# Mutations in a minibinder against an acyl carrier protein

The starting design is an 81-residue helical minibinder that lays its third helix against a largely helical face of the acyl carrier protein from an Alphaproteobacteria bacterium. All structures and effects on binding described here are computational predictions, not measurements.

Target sequence: MAGRTSAEHVSNDEESCLPPARVTEADIRDWCIAYLQKTVDNPSIAIGPEANFAELGLDSATSAYFIVELEEWLDAELRPELVFEYPTISALAHFIAHAEGGIPDAGSG

Starting design: SYRRMAREGRRGLARLIRKYLADIRREVLREYDRLVEENAGAAETPEEIDRLIFLILVEKFRLLKRLARRQAREDARRNNN

Here is the predicted structure of the unmutated complex.
């Protein structure tokens, strides 16, 4: 398909907006929105970046699995308490993107 | 290749976890009750209990994902034979 992608933009699949760094705050935010939109059973709930996790009706099990899925996507280990400390999608994404321990450090690959 | 196979195994496990989430939660609640009995009074407020259950669930899901990665690696080896 688009395997001829230019090196000019340093683009790759879903991380195309970044210089050699892996995942941006926007990438994390968009991932969280998409994941949670699929996870809540009510498709009429529009999930935006200011959505509060508690107001989405997530129970402990759903919240726990969300964090584990997010850390796997990031290829990193996240402190589970982050969802309580940063209780909106935008706050969580901002912290992860700017924390040294939150972003995968896989290098250029 | 390997990443794709691991991701596909992860998707299968994720569907199974969602399907059996109530059973997993029930198992964690039994484990929580055992920990309370052993420690003579663990978490006392509803918020503390909810947080402990959340942390135990995180560890259970991490373990399950590790097992799914092992299975995906084994499948990849079989495929490379």
């Amino acid at each position: 398909m688009a395997g001829r992608t230019s090196a000019e933009h340093v683009s790759n699949d879903e991380e195309s907006c970044l210089p050699p760094a892996r995942v941006t705050e926007a990438d994390i935010r968009d991932w969280c929105i998409a994941y949670l939109q699929k996870t809540v059973d009510n498709p009429s709930i529009a999930i935006g970046p200011e959505a509060n996790f508690a107001e989405l009706g997530l129970d402990s099990a759903t919240s726990a699995y969300f964090i584990v899925e997010l850390e796997e996507w990031l290829d990193a280990e996240l402190r589970p308490e982050l969802v309580f400390e940063y209780p909106t999608i935008s706050a969580l994404a901002h912290f992860i993107a700017h924390a040294e321990g939150g972003i995968p450090d896989a290098g250029s690959g | 290749s390997y990443r794709r196979m691991a991701r596909e195994g992860r998707r299968g496990l994720a569907r199974l976890i969602r399907k059996y989430l109530a059973d997993i939660r029930r198992e964690v609640l039994r484990e929580y009750d055992r920990l309370v009995e052993e420690n003579a009074g663990a978490a006392e407020t509803p918020e503390e209990i909810d947080r402990l259950i959340f942390l135990i669930l995180v560890e259970k899901f991490r373990l399950l994902k590790r097992l799914a990665r092992r299975q995906a690696r084994e499948d990849a080896r079989r495929n490379n034979n």

Target residues are labelled as such throughout, and all others belong to the binder. Phe54, Leu55, Leu57, Val58 and Phe61 cover a mostly nonpolar patch that includes target Ala64, Tyr65, Val68, Pro80 and Phe84. At one end, Asp50 forms a hydrogen bond with target Ser60, and Arg51 rests against target Phe84. At the other, Arg62, Lys65 and Arg69 form salt bridges with an acidic cluster made of target Glu69, Glu71, Glu72 and Glu77. Each variant is made from, and compared with, the best design so far, called the parent.

1. The variant has tyrosine in place of Phe54 and leucine in place of Arg62. Phe54 lies among target Ser63, Ala64, Pro80, Val83 and Phe84, while Arg62 pairs with target Glu71 and Glu77 and hydrogen-bonds to the backbone of target Leu78. The calculation strongly disfavors the combination. No reliable binding position emerges. Burying a hydroxyl and removing salt bridges could each be costly, but their effects cannot be separated.

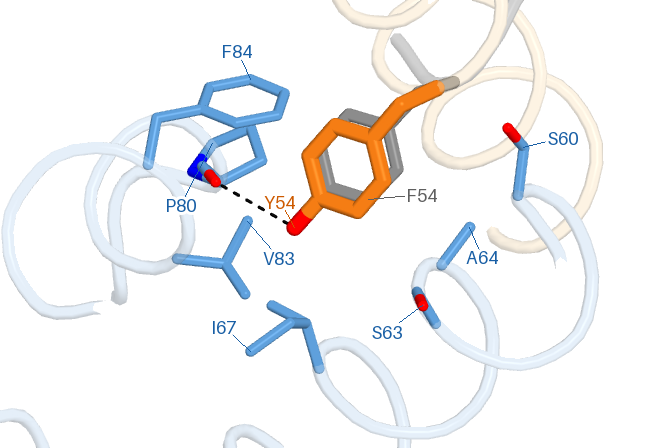
Tyrosine (orange) in place of Phe54 (gray), with target residues in blue, including Ser63, Pro80 and Phe84. Only one of the repeated predictions is pictured each time, with dashes for its possible hydrogen bonds; only those that persist from model to model count as bonds in the text.

2. Arginine is in place of Glu59, a third-helix residue with no lasting target contact. The modelled interaction gets stronger, and this variant becomes the parent. Arg59 does not engage the target either, but Leu16 and Tyr20 now reach target Tyr65, the latter through a hydrogen bond, while Arg62 sits less closely against target Glu77. The benefit may be indirect, perhaps because a more positive binder suits this acidic target.

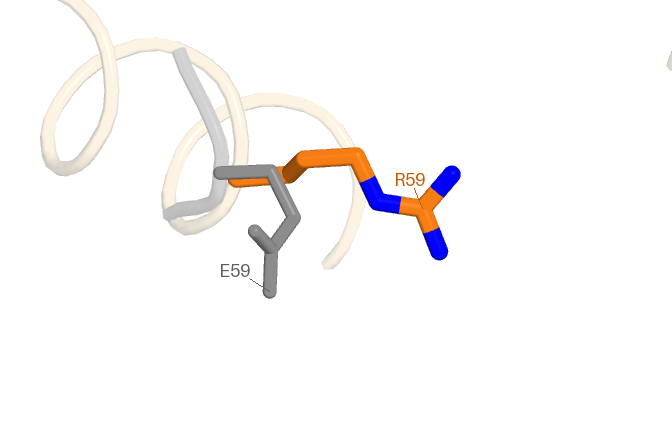
Arginine in place of Glu59, with no target residue near enough to draw.

3. Proline stands in place of Lys19, a loop residue that does not engage the target. This variant is disfavored by the calculation. Pro19 makes no contact either, so the contacts do not explain the result. Proline may constrain the backbone beside Tyr20, and the mutation also removes a positive charge.

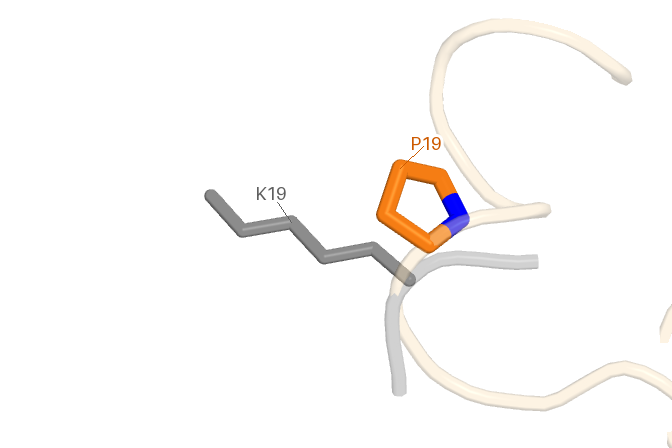
Proline in place of Lys19, with the parent overlaid on the new pose and no target residue in drawing range.

4. The mutations are leucine in place of Val58, which touches target Ala64 and Pro80, and alanine in place of Arg69, which pairs with target Glu72. The modelled interaction gets much weaker, and the binder cannot be placed with confidence. Alanine cannot keep the salt bridge, and leucine may crowd the center of the interface; either could be responsible.

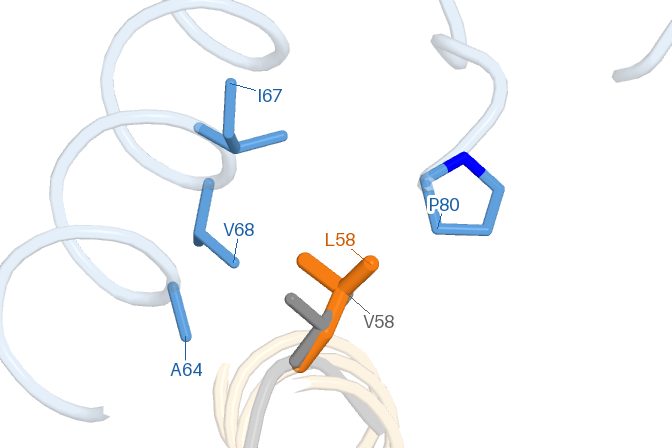
Leucine in place of Val58, beside target Ala64, Ile67, Val68 and Pro80.

5. This variant carries glycine in place of Phe54 and glutamine in place of Leu57. The ring occupies the site around target Pro80, Val83 and Phe84, and the leucine covers target Ser60 and Ala61. The pair is strongly disfavored, with no dependable model of the complex. Loss of nonpolar surface is a likely cause, and glycine may also loosen the helix.

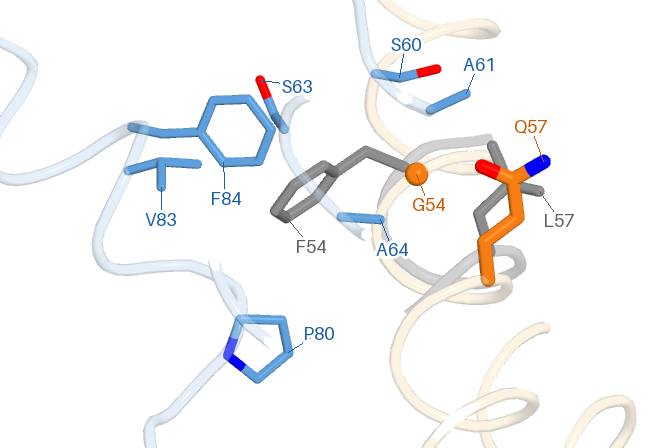
Glycine in place of Phe54 and glutamine in place of Leu57, with target residues including Ser60, Ala61, Pro80 and Phe84.

6. Methionine is in place of Phe61 and histidine in place of Arg62. Phe61 contacts target Ala61, Ala64, Tyr65 and Val68, and Arg62 bridges target Glu71 and Glu77. The result is a much weaker modelled interaction, with the binder's position uncertain. Histidine, shorter and mostly neutral, is probably a poor partner for the glutamates, although the methionine may contribute too.

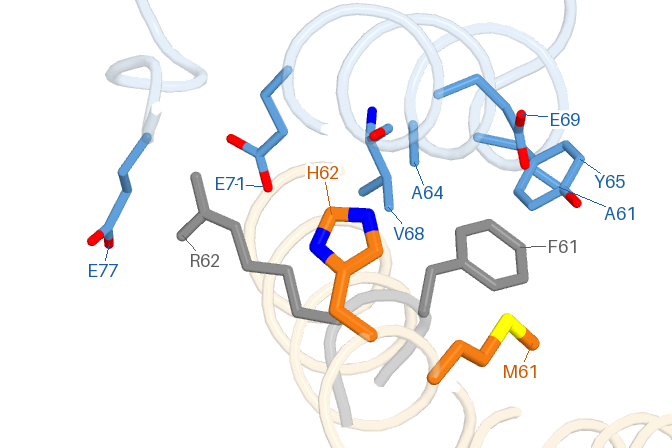
Methionine in place of Phe61 and histidine in place of Arg62, overlaid on the parent's pose near target Tyr65, Val68, Glu71 and Glu77.

7. The variant has glutamate in place of Ala40, a loop residue outside the interface. The calculation disfavors it. Glu40 finds no partner, and although Arg62 settles against target Glu77, Leu16 and Tyr20 lose target Tyr65 and Asp50 loses its hydrogen bond to target Ser60. Added negative charge may be unfavorable near an acidic target even without direct contact.

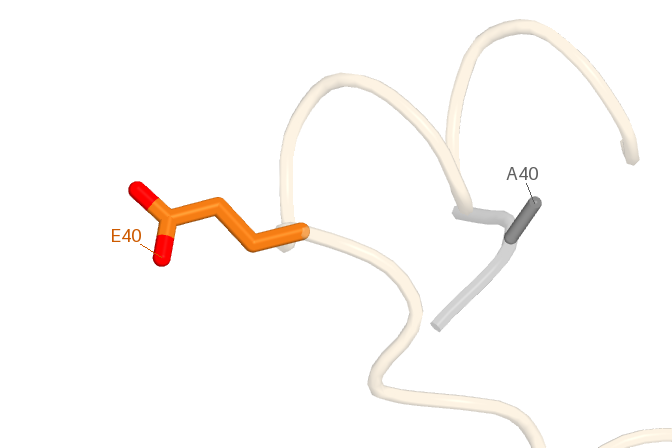
Glutamate in place of Ala40, with the parent overlaid on the new pose and no target residue close enough to show.

8. Glutamine in place of Lys65 is combined with phenylalanine in place of Arg69. Lys65 touches target Val68 and pairs with target Glu69 and Glu72, the latter shared with Arg69. The modelled interaction weakens greatly. Gln65 hydrogen-bonds to target Glu69, Phe69 has no stable partner, and the binder shifts, losing the links from Leu16 and Tyr20 to target Tyr65 and from Asp50 to target Ser60. The salt bridges probably help to hold the helix in register.

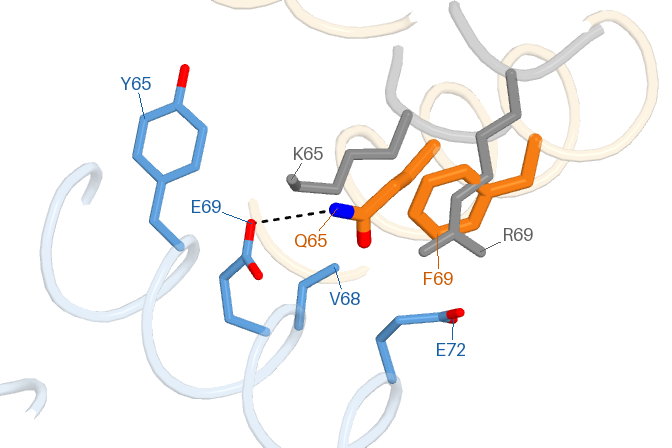
Glutamine in place of Lys65 and phenylalanine in place of Arg69, with target Tyr65, Val68, Glu69 and Glu72.

9. Serine is in place of Leu16, which reaches target Tyr65 from the first helix, and methionine is in place of Val58, which meets target Ala64 and Pro80. The variant is disfavored. Met58 keeps those contacts and adds target Ile67 and Val68, but neither Ser16 nor Tyr20 holds target Tyr65. The loss at the edge may outweigh the gain in the center, or methionine may itself fit poorly.

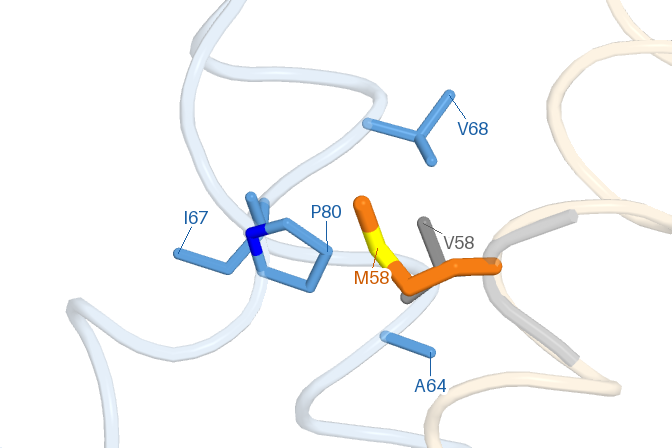
Methionine in place of Val58, among target Ala64, Ile67, Val68 and Pro80.

10. The only mutation is tyrosine in place of Leu16, the first-helix contact with target Tyr65. The modelled interaction gets weaker. Tyr16 makes no lasting contact, Tyr20 loses its hydrogen bond and Phe61 leaves target Ala61, though Arg62 lies closer against target Glu77. The larger ring apparently cannot use the space that leucine fills.

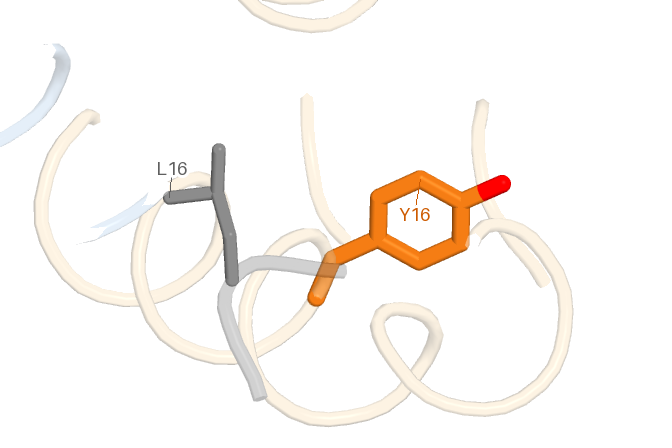
Tyrosine in place of Leu16, with the parent overlaid on the new pose and no target residue near enough to draw.

11. The variant has glutamate in place of Gly12, which only grazes target Ala61, and aspartate in place of Arg69, the partner of target Glu72. It is strongly disfavored by the calculation. Glu12 lies against the similarly charged target Asp59, and Asp69 forms no bridge. Leu16 moves from target Tyr65 to target Ala61, and the hydrogen bonds of Tyr20 and Asp50 disappear. Both mutations plausibly spoil the charge match.

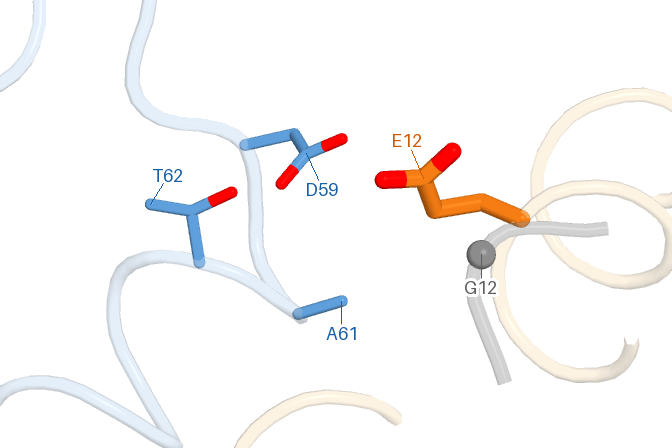
Glutamate in place of Gly12, with the parent overlaid on the new pose near target Asp59, Ala61 and Thr62.

12. Tryptophan stands in place of Phe54, whose ring touches target Ser63, Ala64, Pro80, Val83 and Phe84. The modelled interaction gets much weaker. Yet Trp54 keeps those neighbors, adds target Ser60 and Ile67, and hydrogen-bonds to target Ser63, while Arg15 gains target Asp59 and Leu16 gains target Ala61. These contacts do not explain the outcome; the larger ring may fit only with strain.

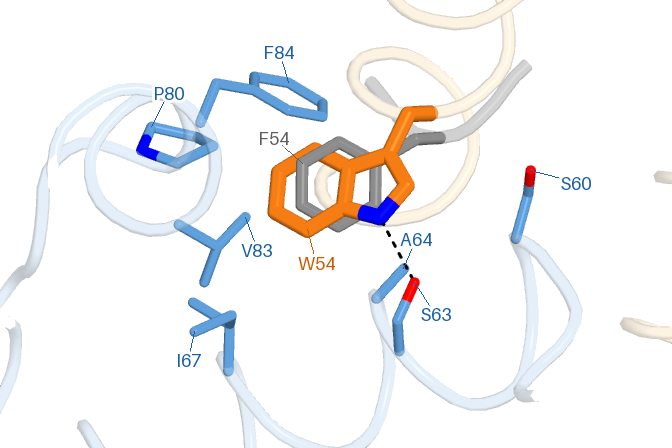
Tryptophan in place of Phe54, with target residues including Ser60, Ser63, Ile67 and Phe84.

13. Aspartate is in place of Leu16, which lies against target Tyr65, and glutamate is in place of Phe54, which sits by target Pro80, Val83 and Phe84. The calculation strongly disfavors this variant and gives no trustworthy arrangement of the pair. Carboxylates are probably ill suited to nonpolar sites on a negatively charged protein.

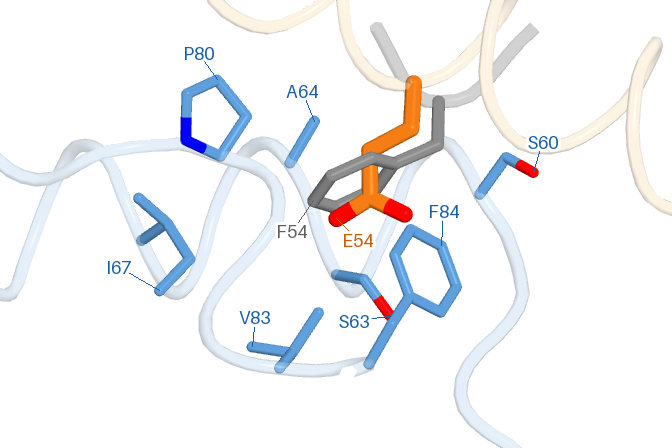
Glutamate in place of Phe54, with target residues including Ala64, Pro80, Val83 and Phe84.

14. Methionine in place of Phe61 now appears alone, replacing the ring that spans target Ala61, Ala64, Tyr65 and Val68. The modelled interaction becomes far weaker. Met61 retains only target Tyr65 and Val68, and Tyr20 loses its hydrogen bond. A slender, flexible chain seems to cover the surface around target Ala64 poorly, which could also account for part of the result in variant 6.

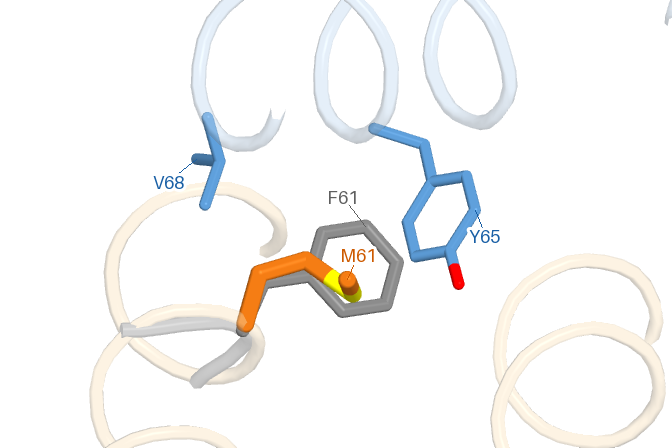
Methionine in place of Phe61, with the parent overlaid on the new pose beside target Tyr65 and Val68.

15. The variant carries glutamate in place of Leu35, a second-helix residue outside the interface, and leucine in place of Phe61, which touches target Ala61, Ala64, Tyr65 and Val68. It is strongly favored by the calculation and becomes the parent. Leu61 holds target Ala64, Tyr65 and Val68, while Glu35 makes no contact. Arg15 gains a salt bridge to target Asp59, Leu16 adds target Ala61, and Arg62 lies against target Glu77. A compact leucine may let both contacting helices seat better, although neither mutation is tested alone.

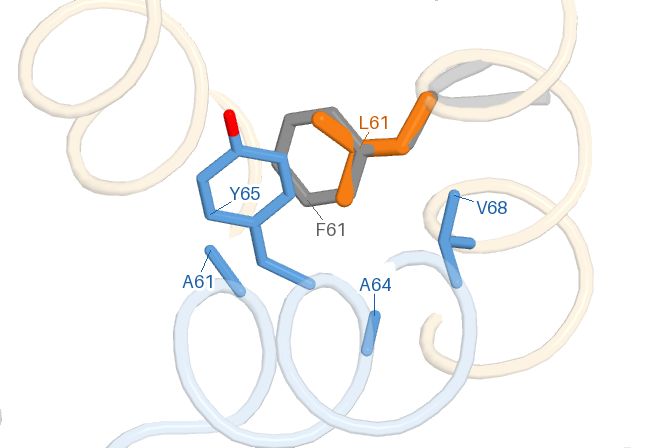
Leucine in place of Phe61, with target Ala61, Ala64, Tyr65 and Val68.

16. Leucine is in place of Arg51, which rests against target Phe84. The modelled interaction is essentially unchanged, and the parent is retained. Leu51 touches the same ring, Leu16 adds target Thr62, and Arg15 loses its bridge to target Asp59. The contact at position 51 apparently needs only a hydrocarbon surface, which either side chain supplies.

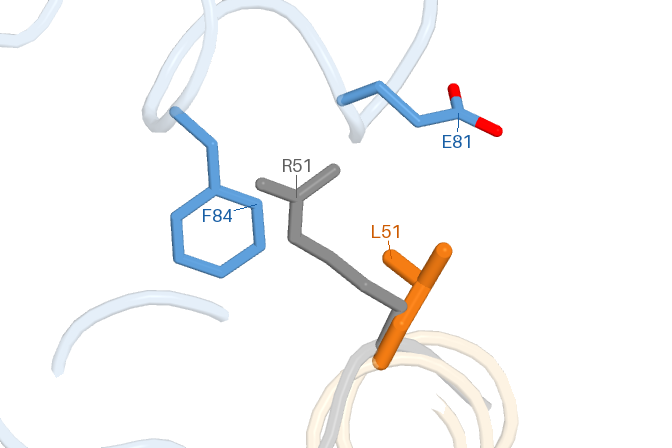
Leucine in place of Arg51, next to target Glu81 and Phe84.

17. The variant has valine in place of Leu61, which covers target Ala64, Tyr65 and Val68. The calculation strongly disfavors the change. Val61 still meets target Tyr65 and Val68 but, like methionine, misses target Ala64. Valine is probably too short to fill the site, and its branching near the backbone is less suited to a helix.

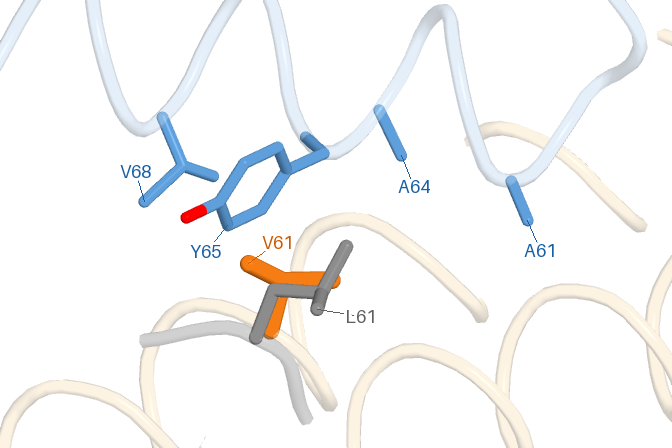
Valine in place of Leu61, with target Ala61, Ala64, Tyr65 and Val68.

18. Glutamine is in place of Arg15, which pairs with target Asp59, and isoleucine is in place of Val58, which touches target Ala64 and Pro80. The modelled interaction gets much weaker. Gln15 has no partner, Ile58 adds target Ile67, and the binder moves. Leu16 loses its contacts, Ile17 and Leu21 meet target Tyr65, and Phe54 replaces Leu57 at target Ser60. The missing salt bridge, the extra central bulk or both may drive the shift.

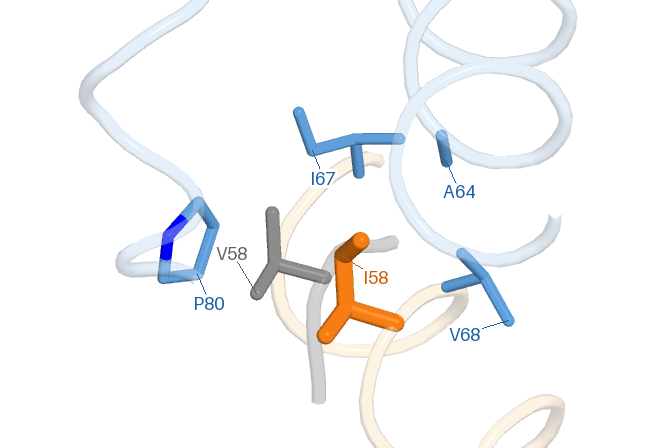
Isoleucine in place of Val58, with the parent overlaid on the new pose near target Ala64, Ile67, Val68 and Pro80.

The best design overall is variant 15, with glutamate in place of Leu35, arginine in place of Glu59 and leucine in place of Phe61. Its modelled interaction is much stronger than that of the starting design, and its interface is predicted with confidence.

Final design: SYRRMAREGRRGLARLIRKYLADIRREVLREYDREVEENAGAAETPEEIDRLIFLILVRKLRLLKRLARRQAREDARRNNN

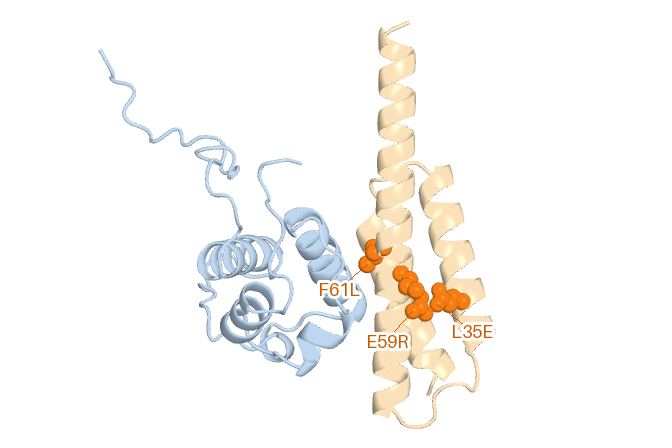
The final complex, with the target in pale blue, the binder in pale orange and the side chains that differ from the start as orange spheres.

Against this target, the predictions favor a helix with a closely fitted nonpolar stripe: phenylalanine at position 54 beside target Pro80, Val83 and Phe84, leucines at 55 and 57, valine at 58, and leucine at 61 across target Ala64, Tyr65 and Val68. Leu16 and Tyr20 support this stripe at target Tyr65, and position 51 accepts arginine or leucine. Around the stripe, the predictions favor positive side chains, with Arg15 facing target Asp59 and Arg62, Lys65 and Arg69 facing the target's glutamates. The evidence for these charges, and for positions 57 and 58, comes only from paired mutations, and position 55 is untested.

The predictions argue against tryptophan at 54, methionine or valine at 61, and tyrosine at 16. They also disfavor variants that enlarge residue 58, remove salt bridges or put acidic side chains at the interface, although the best design accommodates a glutamate outside it, at 35. A larger side chain that touches more of the target is not thereby favored, and matching shape and charge appears to matter more.